# Varying a Nanobody Against a PASTA Domain-Containing Protein

The starting design was a nanobody (VHH) modeled across several strands and loops of a PASTA domain-containing protein from Enterobacteriaceae.

Target sequence, possibly a single domain: MINEISNGDLTIVGFFSKGENGTSGSCFVKDGNVAIYSKGSLQALIYGDKITDGSNSPLGAVSKTNLNNTFRLREFFPGMTAVADLFYDGNVARVQPIAPIEPFCNGIAPVPNIYGKDIKSARKLLKNYGWKPENTEADQSDSIAKELNSEGITEVDSCSGTGFGFCNFDYQREGGISLNVITMGDDFTVTDYGAHCPEQ

Starting nanobody: EVQLVESGGGLVQPGGSLTLSCAASGFNFETVEDAWYRQAPGKKRELVAGILYGIFTDYDDSVKGRFTISRDNAKNSVYLQMNSLRAEDTAVYYCARLTKLPNGKLELVWGQGTLVTVSS

Co-folded model of the target and the binder:
């Protein structure tokens, strides 16, 4: 079991059926699944599709969204990036494309679908929705942040420096609303984001 | 706030083994990744090994097959098993934890380091 969302009688569980060890102690997730339970009874099971190399998509994580009856289906390995949305109203379960816009802060802070985009493409799209890059003044001893700043990407706050290569980018918009974007890898591919409303 | 304390460093002969421990105390939100870094004198701090969500491991090429990272969730501890040690493994080893705050922001927390010396 990878993760779980519970709300009253509804439980949505992400899990995988197969993990493989790499030659140096590395581990890979295969055959990820998402299960929907109501009152402890299995209602639906969502499987990852086969991909061209013969393995299954590593579907295995789920998160809430700000959309009615809509959850976000995610790959678990390695960055938990979103791959689809799950609509479930207690009667119908439907896998559908990621919503083109996710509203935050009572609808006044729209975030367009930036999953899978590199940070340069994502920032252009975010600008069209009123999100402005912050000047975070990231530590210049961080060579990744220094390189990004030299390319005009001042919103980088920090990078992990690990083999997975996570980086953190900050945006703001009118109303004191902020957005944090997470990328993974050397190409700075967006895997997650979160918006924060000042009157929480 | 979470604090990380490394232990297990010391003097060891080439070909020997050591286990480093990183004990986490205090509170942090979601743990995304735990990692070991090392810094030799006059060198830049470099990644040695990482473990994402306590499950998915990655290693620098120089330590693959010799080092193993693991996490014990019950003890809130991260380990680095180091085998077949070489003189070039001599460094101060640091553990680090990447956490995800409720606002979605990532925060990197460092330990103070433990010295490993590989010498005859």
């Amino acid at each position: 079991m990878i993760n779980e969302i519970s709300n009253g009688d509804l439980t949505i569980v992400g899990f995988f059926s197969k993990g493989e060890n790499g030659t140096s102690g590395s581990c890979f997730v295969k055959d990820g699944n998402v299960a929907i339970y109501s009152k402890g009874s299995l209602q639906a099971l969502i499987y990852g599709d086969k991909i061209t190399d013969g393995s299954n998509s590593p579907l295995g994580a789920v998160s809430k969204t700000n959309l009615n009856n809509t959850f976000r289906l995610r790959e678990f390995f390695p960055g938990m990036t979103a791959v689809a949305d799950l609509f479930y109203d207690g009667n119908v379960a439907r896998v559908q494309p990621i919503a083109p816009i996710e509203p935050f802060c009572n609808g006044i802070a729209p975030v367009p679908n930036i999953y899978g985009k590199d940070i340069k493409s994502a920032r252009k799209l975010l600008k069209n929705y009123g999100w402005k890059p912050e000047n975070t003044e990231a530590d210049q001893s961080d060579s990744i942040a220094k390189e990004l700043n030299s390319e005009g990407i001042t919103e980088v706050d920090s990078c992990s420096g690990t083999g997975f290569g996570f980086c953190n980018f900050d945006y703001q918009r009118e109303g004191g609303i902020s957005l944090n974007v997470i990328t993974m890898g050397d190409d700075f591919t967006v895997t997650d984001y979160g918006a924060h409303c000042p009157e929480q | 706030e979470v604090q990380l304390v490394e232990s297990g460093g010391g003097l060891v002969q080439p070909g020997g083994s050591l286990t480093l421990s990183c004990a986490a105390s205090g509170f942090n939100f979601e743990t995304v990744e735990d990692a070991w870094y090392r810094q030799a004198p006059g060198k830049k701090r470099e990644l040695v090994a990482g473990i994402l969500y306590g499950i998915f491991t990655d290693y620098d090429d120089s330590v693959k097959g010799r080092f193993t990272i693991s996490r014990d969730n019950a003890k809130n501890s991260v380990y680095l098993q180091m085998n077949s040690l070489r003189a070039e493994d001599t460094a101060v080893y640091y553990c680090a934890r990447l956490t995800k705050l409720p606002n979605g922001k990532l925060e990197l927390v460092w330990g103070q380091g433990t010295l490993v010396t590989v010498s005859s």

Residues are numbered sequentially along each chain, not by an antibody scheme. The binder's Val32, Leu52, Leu98 and Leu106, drawn from all three CDR loops, gathered around target Phe166, while binder Glu33, Tyr37 and Leu47 met the neighboring loop at target Thr162. CDR2 reached target Phe76 and Phe77, and two CDR3 lysines paired with target aspartates.

All structures were computed rather than measured, so every effect on binding is a prediction. Each variant was compared with the template, the best design up to that point.

## K105R

Exchanging lysine for arginine in CDR3 left predicted binding about the same. Binder Lys105 had formed salt bridges with target Asp157 and Asp170 and contacted Asn180. Arginine lost the Asn180 contacts but kept both bridges, suggesting that charge mattered most. The template kept lysine.

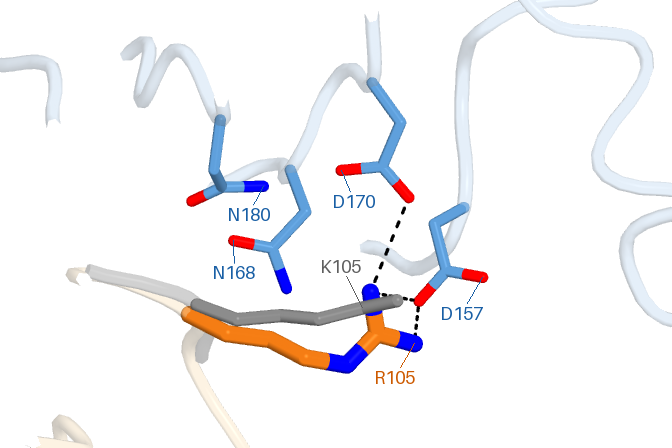
K105R, with the old side chain gray, the new one orange, and target Asp157, Asn168, Asp170 and Asn180 blue. Throughout, dashed lines are the polar contacts of just the one model drawn; the discussion ignores those that don't recur across predictions.

## E33V

The CDR1 mutation E33V was predicted to bind better. Glutamate had packed against target Thr162 and hydrogen-bonded to it. Valine gave up the bond but touched target Thr162, Phe164 and Phe166, and a compact nonpolar group probably suited these aromatic rings better than a carboxylate. This variant became the template.

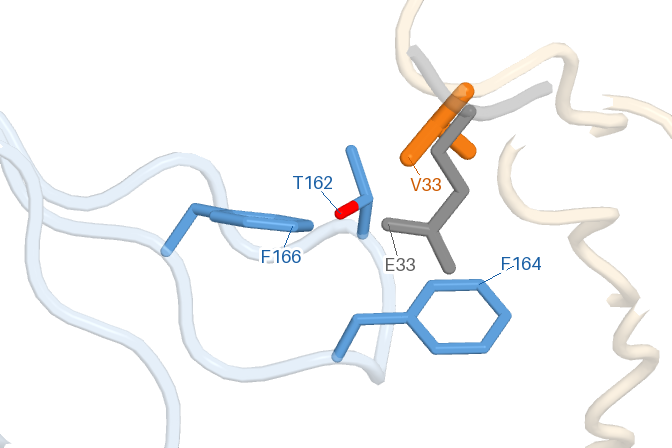
E33V beside target Thr162, Phe164 and Phe166.

## G50V, L52K and F56M

Together, these CDR2 mutations brought a large predicted loss. In the template, binder Gly50 grazed target Phe164, Leu52 lay against target Phe164 and Phe166, and Phe56 met target Phe76 and Phe77. The variant could not be placed reliably. Crowding at position 50 or a charge among aromatic rings may have contributed, but neither was isolated.

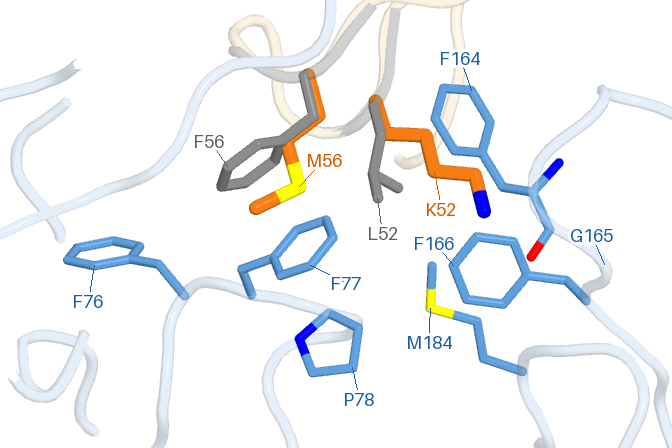
F56M and L52K overlaid on the template's pose, near target Phe76, Phe77, Phe164 and Phe166.

## K105T

With K105T alone, the nanobody was predicted to bind far worse. The template's lysine paired with target Asp170 and rested against Asn180, whereas the variant had no dependable pose. Short, neutral threonine cannot form a salt bridge, which plausibly explained the loss.

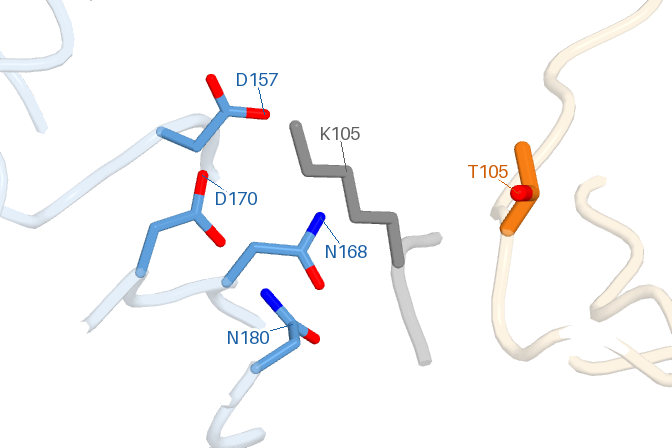
K105T overlaid on the template's pose, near target Asp157, Asp170 and Asn180.

## F56P, L98N and G104P

A large predicted loss followed F56P, L98N and G104P, and the binding arrangement became uncertain. Binder Leu98 had covered target Ser160, Thr162 and Phe166, a surface that polar asparagine might fit poorly. Prolines, which restrict the backbone, could also have distorted CDR2 and CDR3.

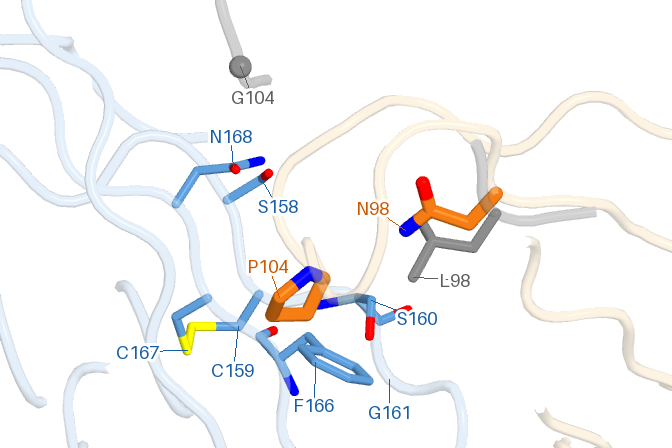
G104P and L98N overlaid on the template's pose, near target Ser160, Phe166 and Asn168.

## I51F, F56G and K105Y

This combination was predicted to bind far worse and yielded no trustworthy pose. It enlarged binder Ile51, which had only brushed target Phe164, removed the ring facing target Phe76 and Phe77, and neutralized the partner of target Asp170. Given K105T, the missing charge may have been enough.

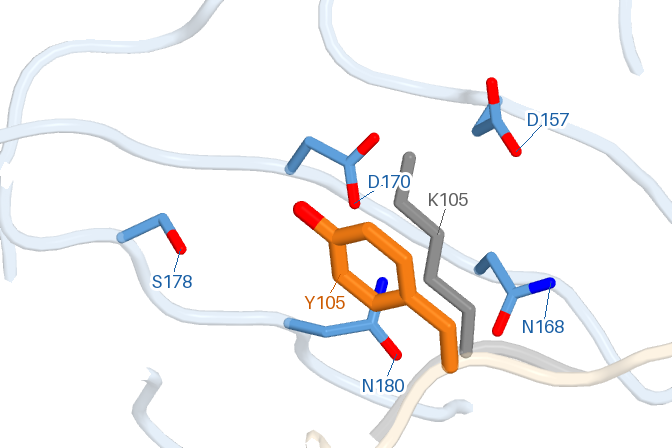
K105Y overlaid on the template's pose, near target Asp157, Asp170 and Asn180.

## Y53K, D58A and L106E

Combining Y53K, D58A and L106E produced a large predicted loss and left the complex poorly defined. Binder Tyr53 had contacted target Gly79 and Met80, and binder Asp58 had touched target Phe164. Binder Leu106 had packed against target Phe166, Asn168 and Ile182, where burying a glutamate could be costly, although the three effects were inseparable.

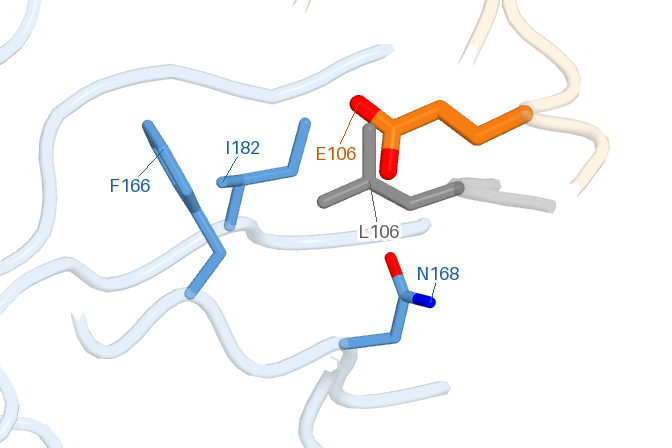
L106E overlaid on the template's pose, near target Phe166, Asn168 and Ile182.

## K105L

The K105L variant was predicted to bind far worse, with no reliable placement. Leucine offered hydrocarbon for packing but no charge for target Asp170. Both polar and nonpolar neutral residues had now fared badly where arginine was tolerated, pointing to a need for positive charge.

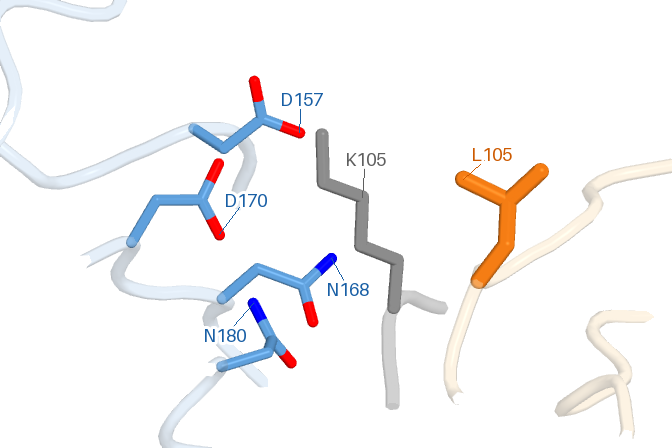
K105L overlaid on the template's pose, near target Asp157, Asp170 and Asn180.

## D58K

Reversing a CDR2 charge with D58K gave a predicted gain. Aspartate had touched only target Phe164. Lysine kept that contact, packed against target Gly163 and hydrogen-bonded to its backbone. The likely advantage was a long side chain able to donate a bond to a carbonyl oxygen. D58K joined E33V in the template.

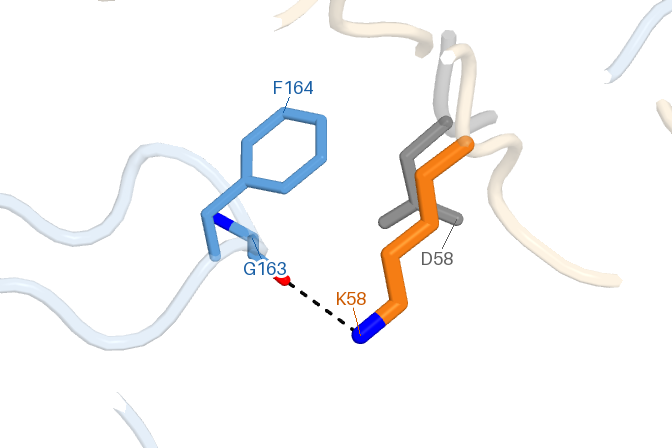
D58K beside target Gly163 and Phe164.

## V32Q, I55V and K58I

These mutations together caused a large predicted loss, and no convincing pose emerged. Binder Val32 had leaned on target Phe166, and binder Ile55 on target Cys27. Glutamine added polarity, valine shortened the reach, and isoleucine could not reproduce lysine's bond to target Gly163. Any of these might have contributed.

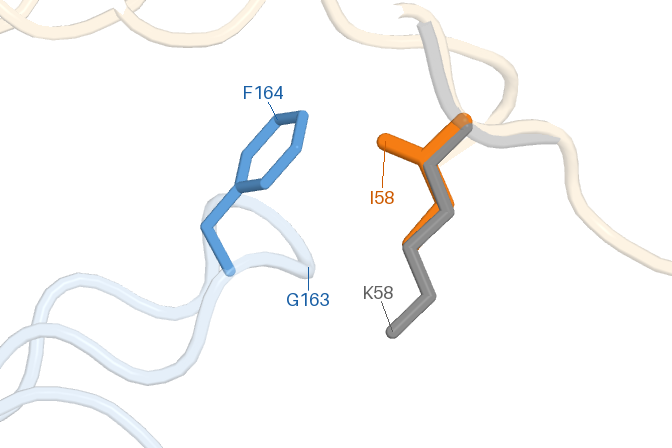
K58I overlaid on the template's pose, near target Gly163 and Phe164.

## K100R

Arginine at CDR3 position 100 was predicted to bind worse. Lysine had packed against target Ile182 and paired with Asp192. Arginine preserved the salt bridge but lost the packing and came close to target Arg74. The pose shifted, separating binder Val32 from target Phe166. Repulsion and poorer fit may explain why a swap tolerated at position 105 was costly here.

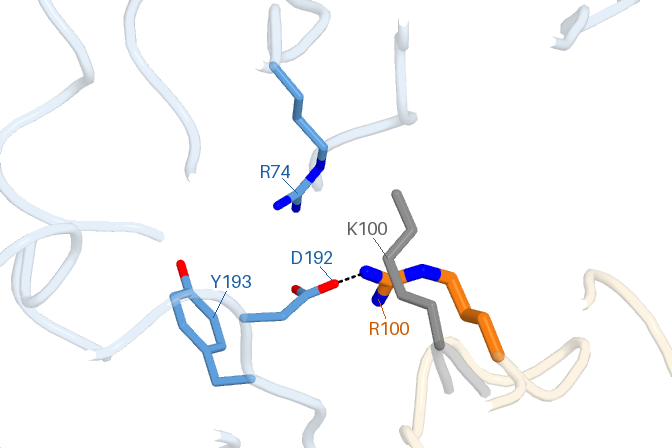
K100R with the old binder overlaid on the new pose, near target Arg74, Asp192 and Tyr193.

## N28T, T31V and K105R

Predicted binding hardly changed with N28T, T31V and K105R. Neither CDR1 position made a consistent target contact before or after. Binder Arg105 retained the contacts with target Asn180 and the bridge to Asp157, though not to Asp170, again suggesting that either basic residue could serve. The template stayed as it was.

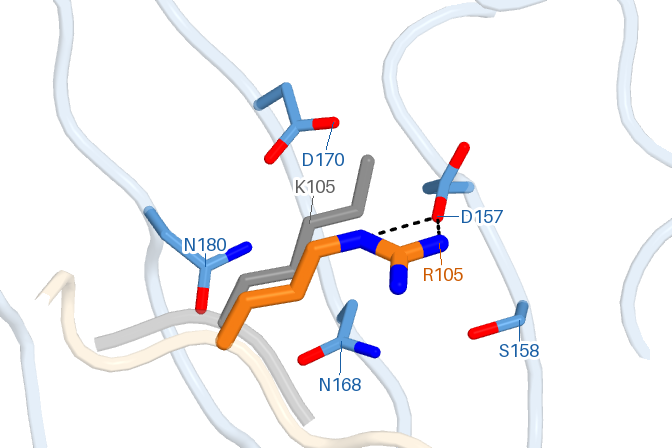
K105R beside target Asp157, Asp170 and Asn180.

## L52M

L52M made no appreciable difference to predicted binding and was not retained. Methionine preserved leucine's packing against target Phe164 and Phe166 and also reached Phe77 and Met184. The extra contacts brought no evident benefit, perhaps because a more flexible side chain costs more to immobilize.

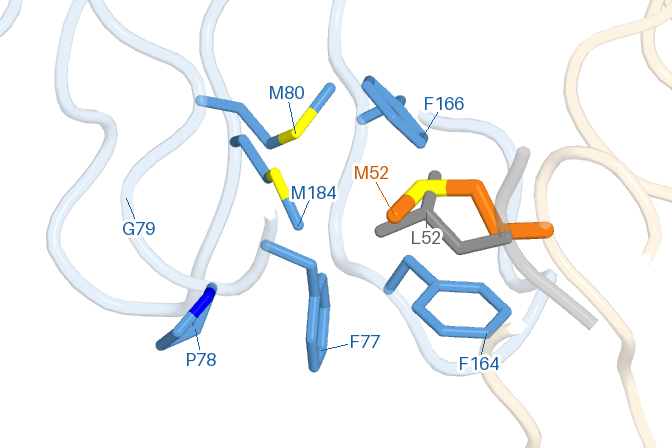
L52M beside target Phe77, Phe164, Phe166 and Met184.

## V33Q

Glutamine at binder position 33 led to a predicted loss. Where valine had touched target Thr162, Phe164 and Phe166, glutamine met only Phe164, and binder Tyr37 lost its hydrogen bond to the backbone of target Gly161. Like the original glutamate, glutamine seemed too long and polar for this site.

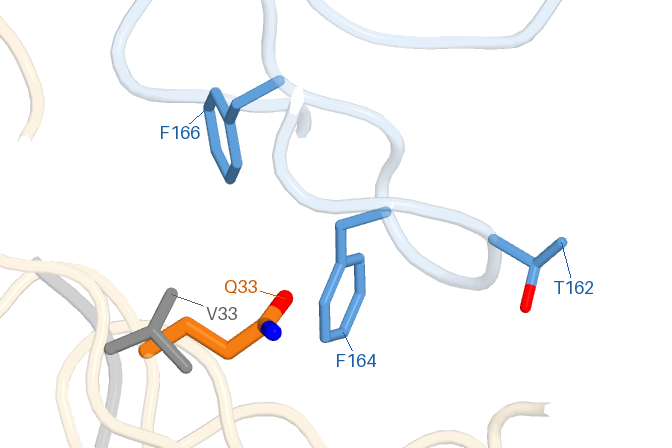
V33Q beside target Thr162, Phe164 and Phe166.

## F56T, N103T and G104F

The variant carrying F56T, N103T and G104F was predicted to bind better. Binder Phe56 had spanned target Cys27, Phe28, Val29, Phe76 and Phe77, of which threonine kept only Phe77. In CDR3, however, two positions that had scarcely reached the target became engaged. Binder Thr103 made a backbone hydrogen bond to target Asn180, while binder Lys105 lost its own, and binder Phe104 lay across target Ile182, Asp192, Tyr193 and Gly194.

The new aromatic packing may have outweighed what CDR2 surrendered, but no single mutation could be credited. All three entered the template.

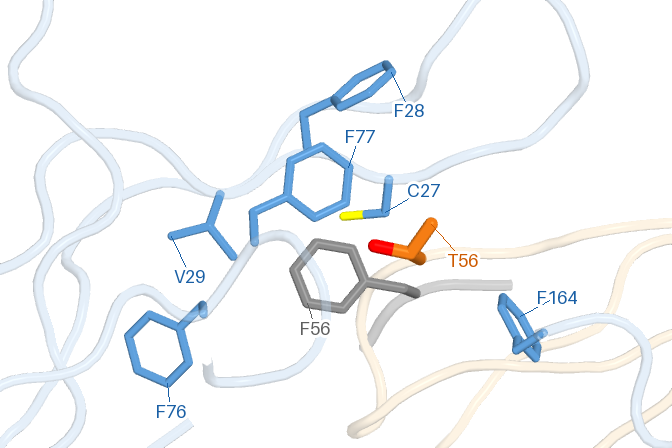
F56T beside target Cys27, Val29, Phe76 and Phe77.

## L98Y

L98Y resulted in a predicted loss. Tyrosine touched the same target residues as leucine, Ser160, Thr162 and Phe166, so its own contacts did not explain the result. Binder Thr103 and Leu106 lost backbone hydrogen bonds to target Asn180 and Asn168, respectively, hinting that the larger ring disturbed CDR3.

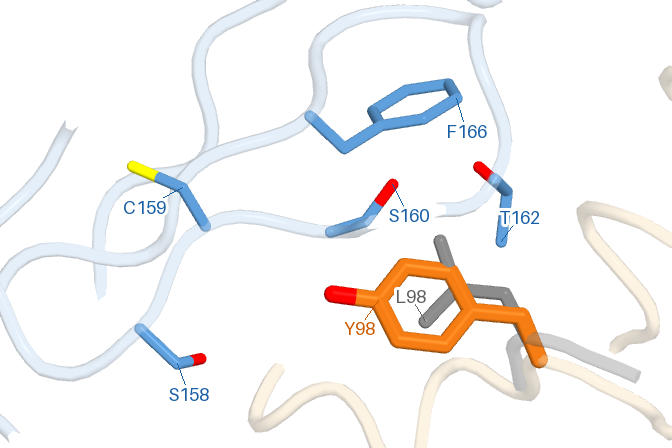
L98Y beside target Ser160, Thr162 and Phe166.

## G50L

Replacing binder Gly50 with leucine gave a large predicted loss. Leucine packed against target Phe164, but binder Val33 lost that same partner, binder Leu47 left target Thr162, and binder Thr103 lost its bond to target Asn180. Glycine probably left room for the target loop, a reading consistent with the earlier variant containing G50V.

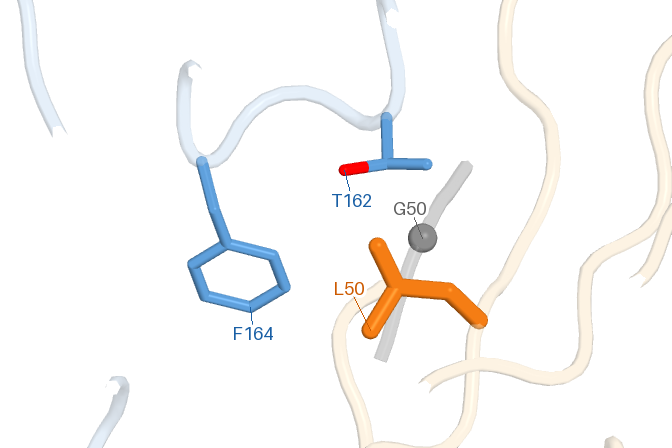
G50L beside target Thr162 and Phe164.

## The design with E33V, F56T, D58K, N103T and G104F

The best design of the series carried these five mutations. It was predicted to bind far better than the start, with moderate confidence in its modeled interface.

Final nanobody: EVQLVESGGGLVQPGGSLTLSCAASGFNFETVVDAWYRQAPGKKRELVAGILYGITTKYDDSVKGRFTISRDNAKNSVYLQMNSLRAEDTAVYYCARLTKLPTFKLELVWGQGTLVTVSS

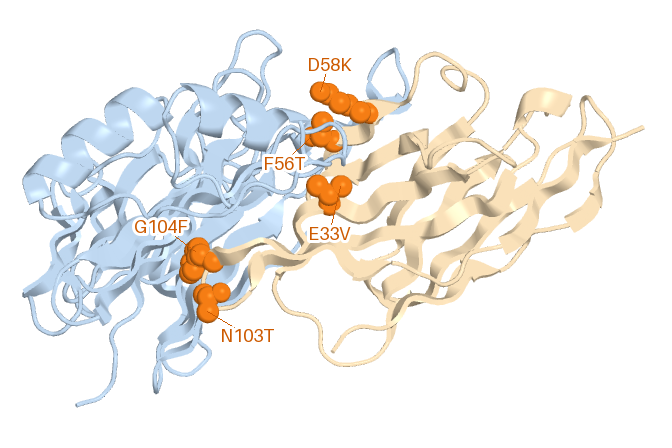
The final complex, with the target pale blue, the binder pale orange, and side chains that differ from the start as orange spheres.

## What this target wants from a binder

The predictions favored nonpolar side chains of modest size around target Thr162, Phe164 and Phe166. The binder supplied valines at 32 and 33, leucine or methionine at 52, and leucines at 98 and 106, with glycine at 50 apparently leaving necessary space.

Around that core, they favored binder Lys58 at the backbone of target Gly163, binder Lys100 opposite target Asp192, and lysine or arginine at 105 facing target Asp157 and Asp170. Binder Thr56, Thr103 and Phe104 were favored as a set, with the ring covering the target strands near Ile182.

The clearest choices to avoid were a neutral residue at binder position 105 and bulk at 50, followed by a long polar side chain at 33, tyrosine at 98 and arginine at 100.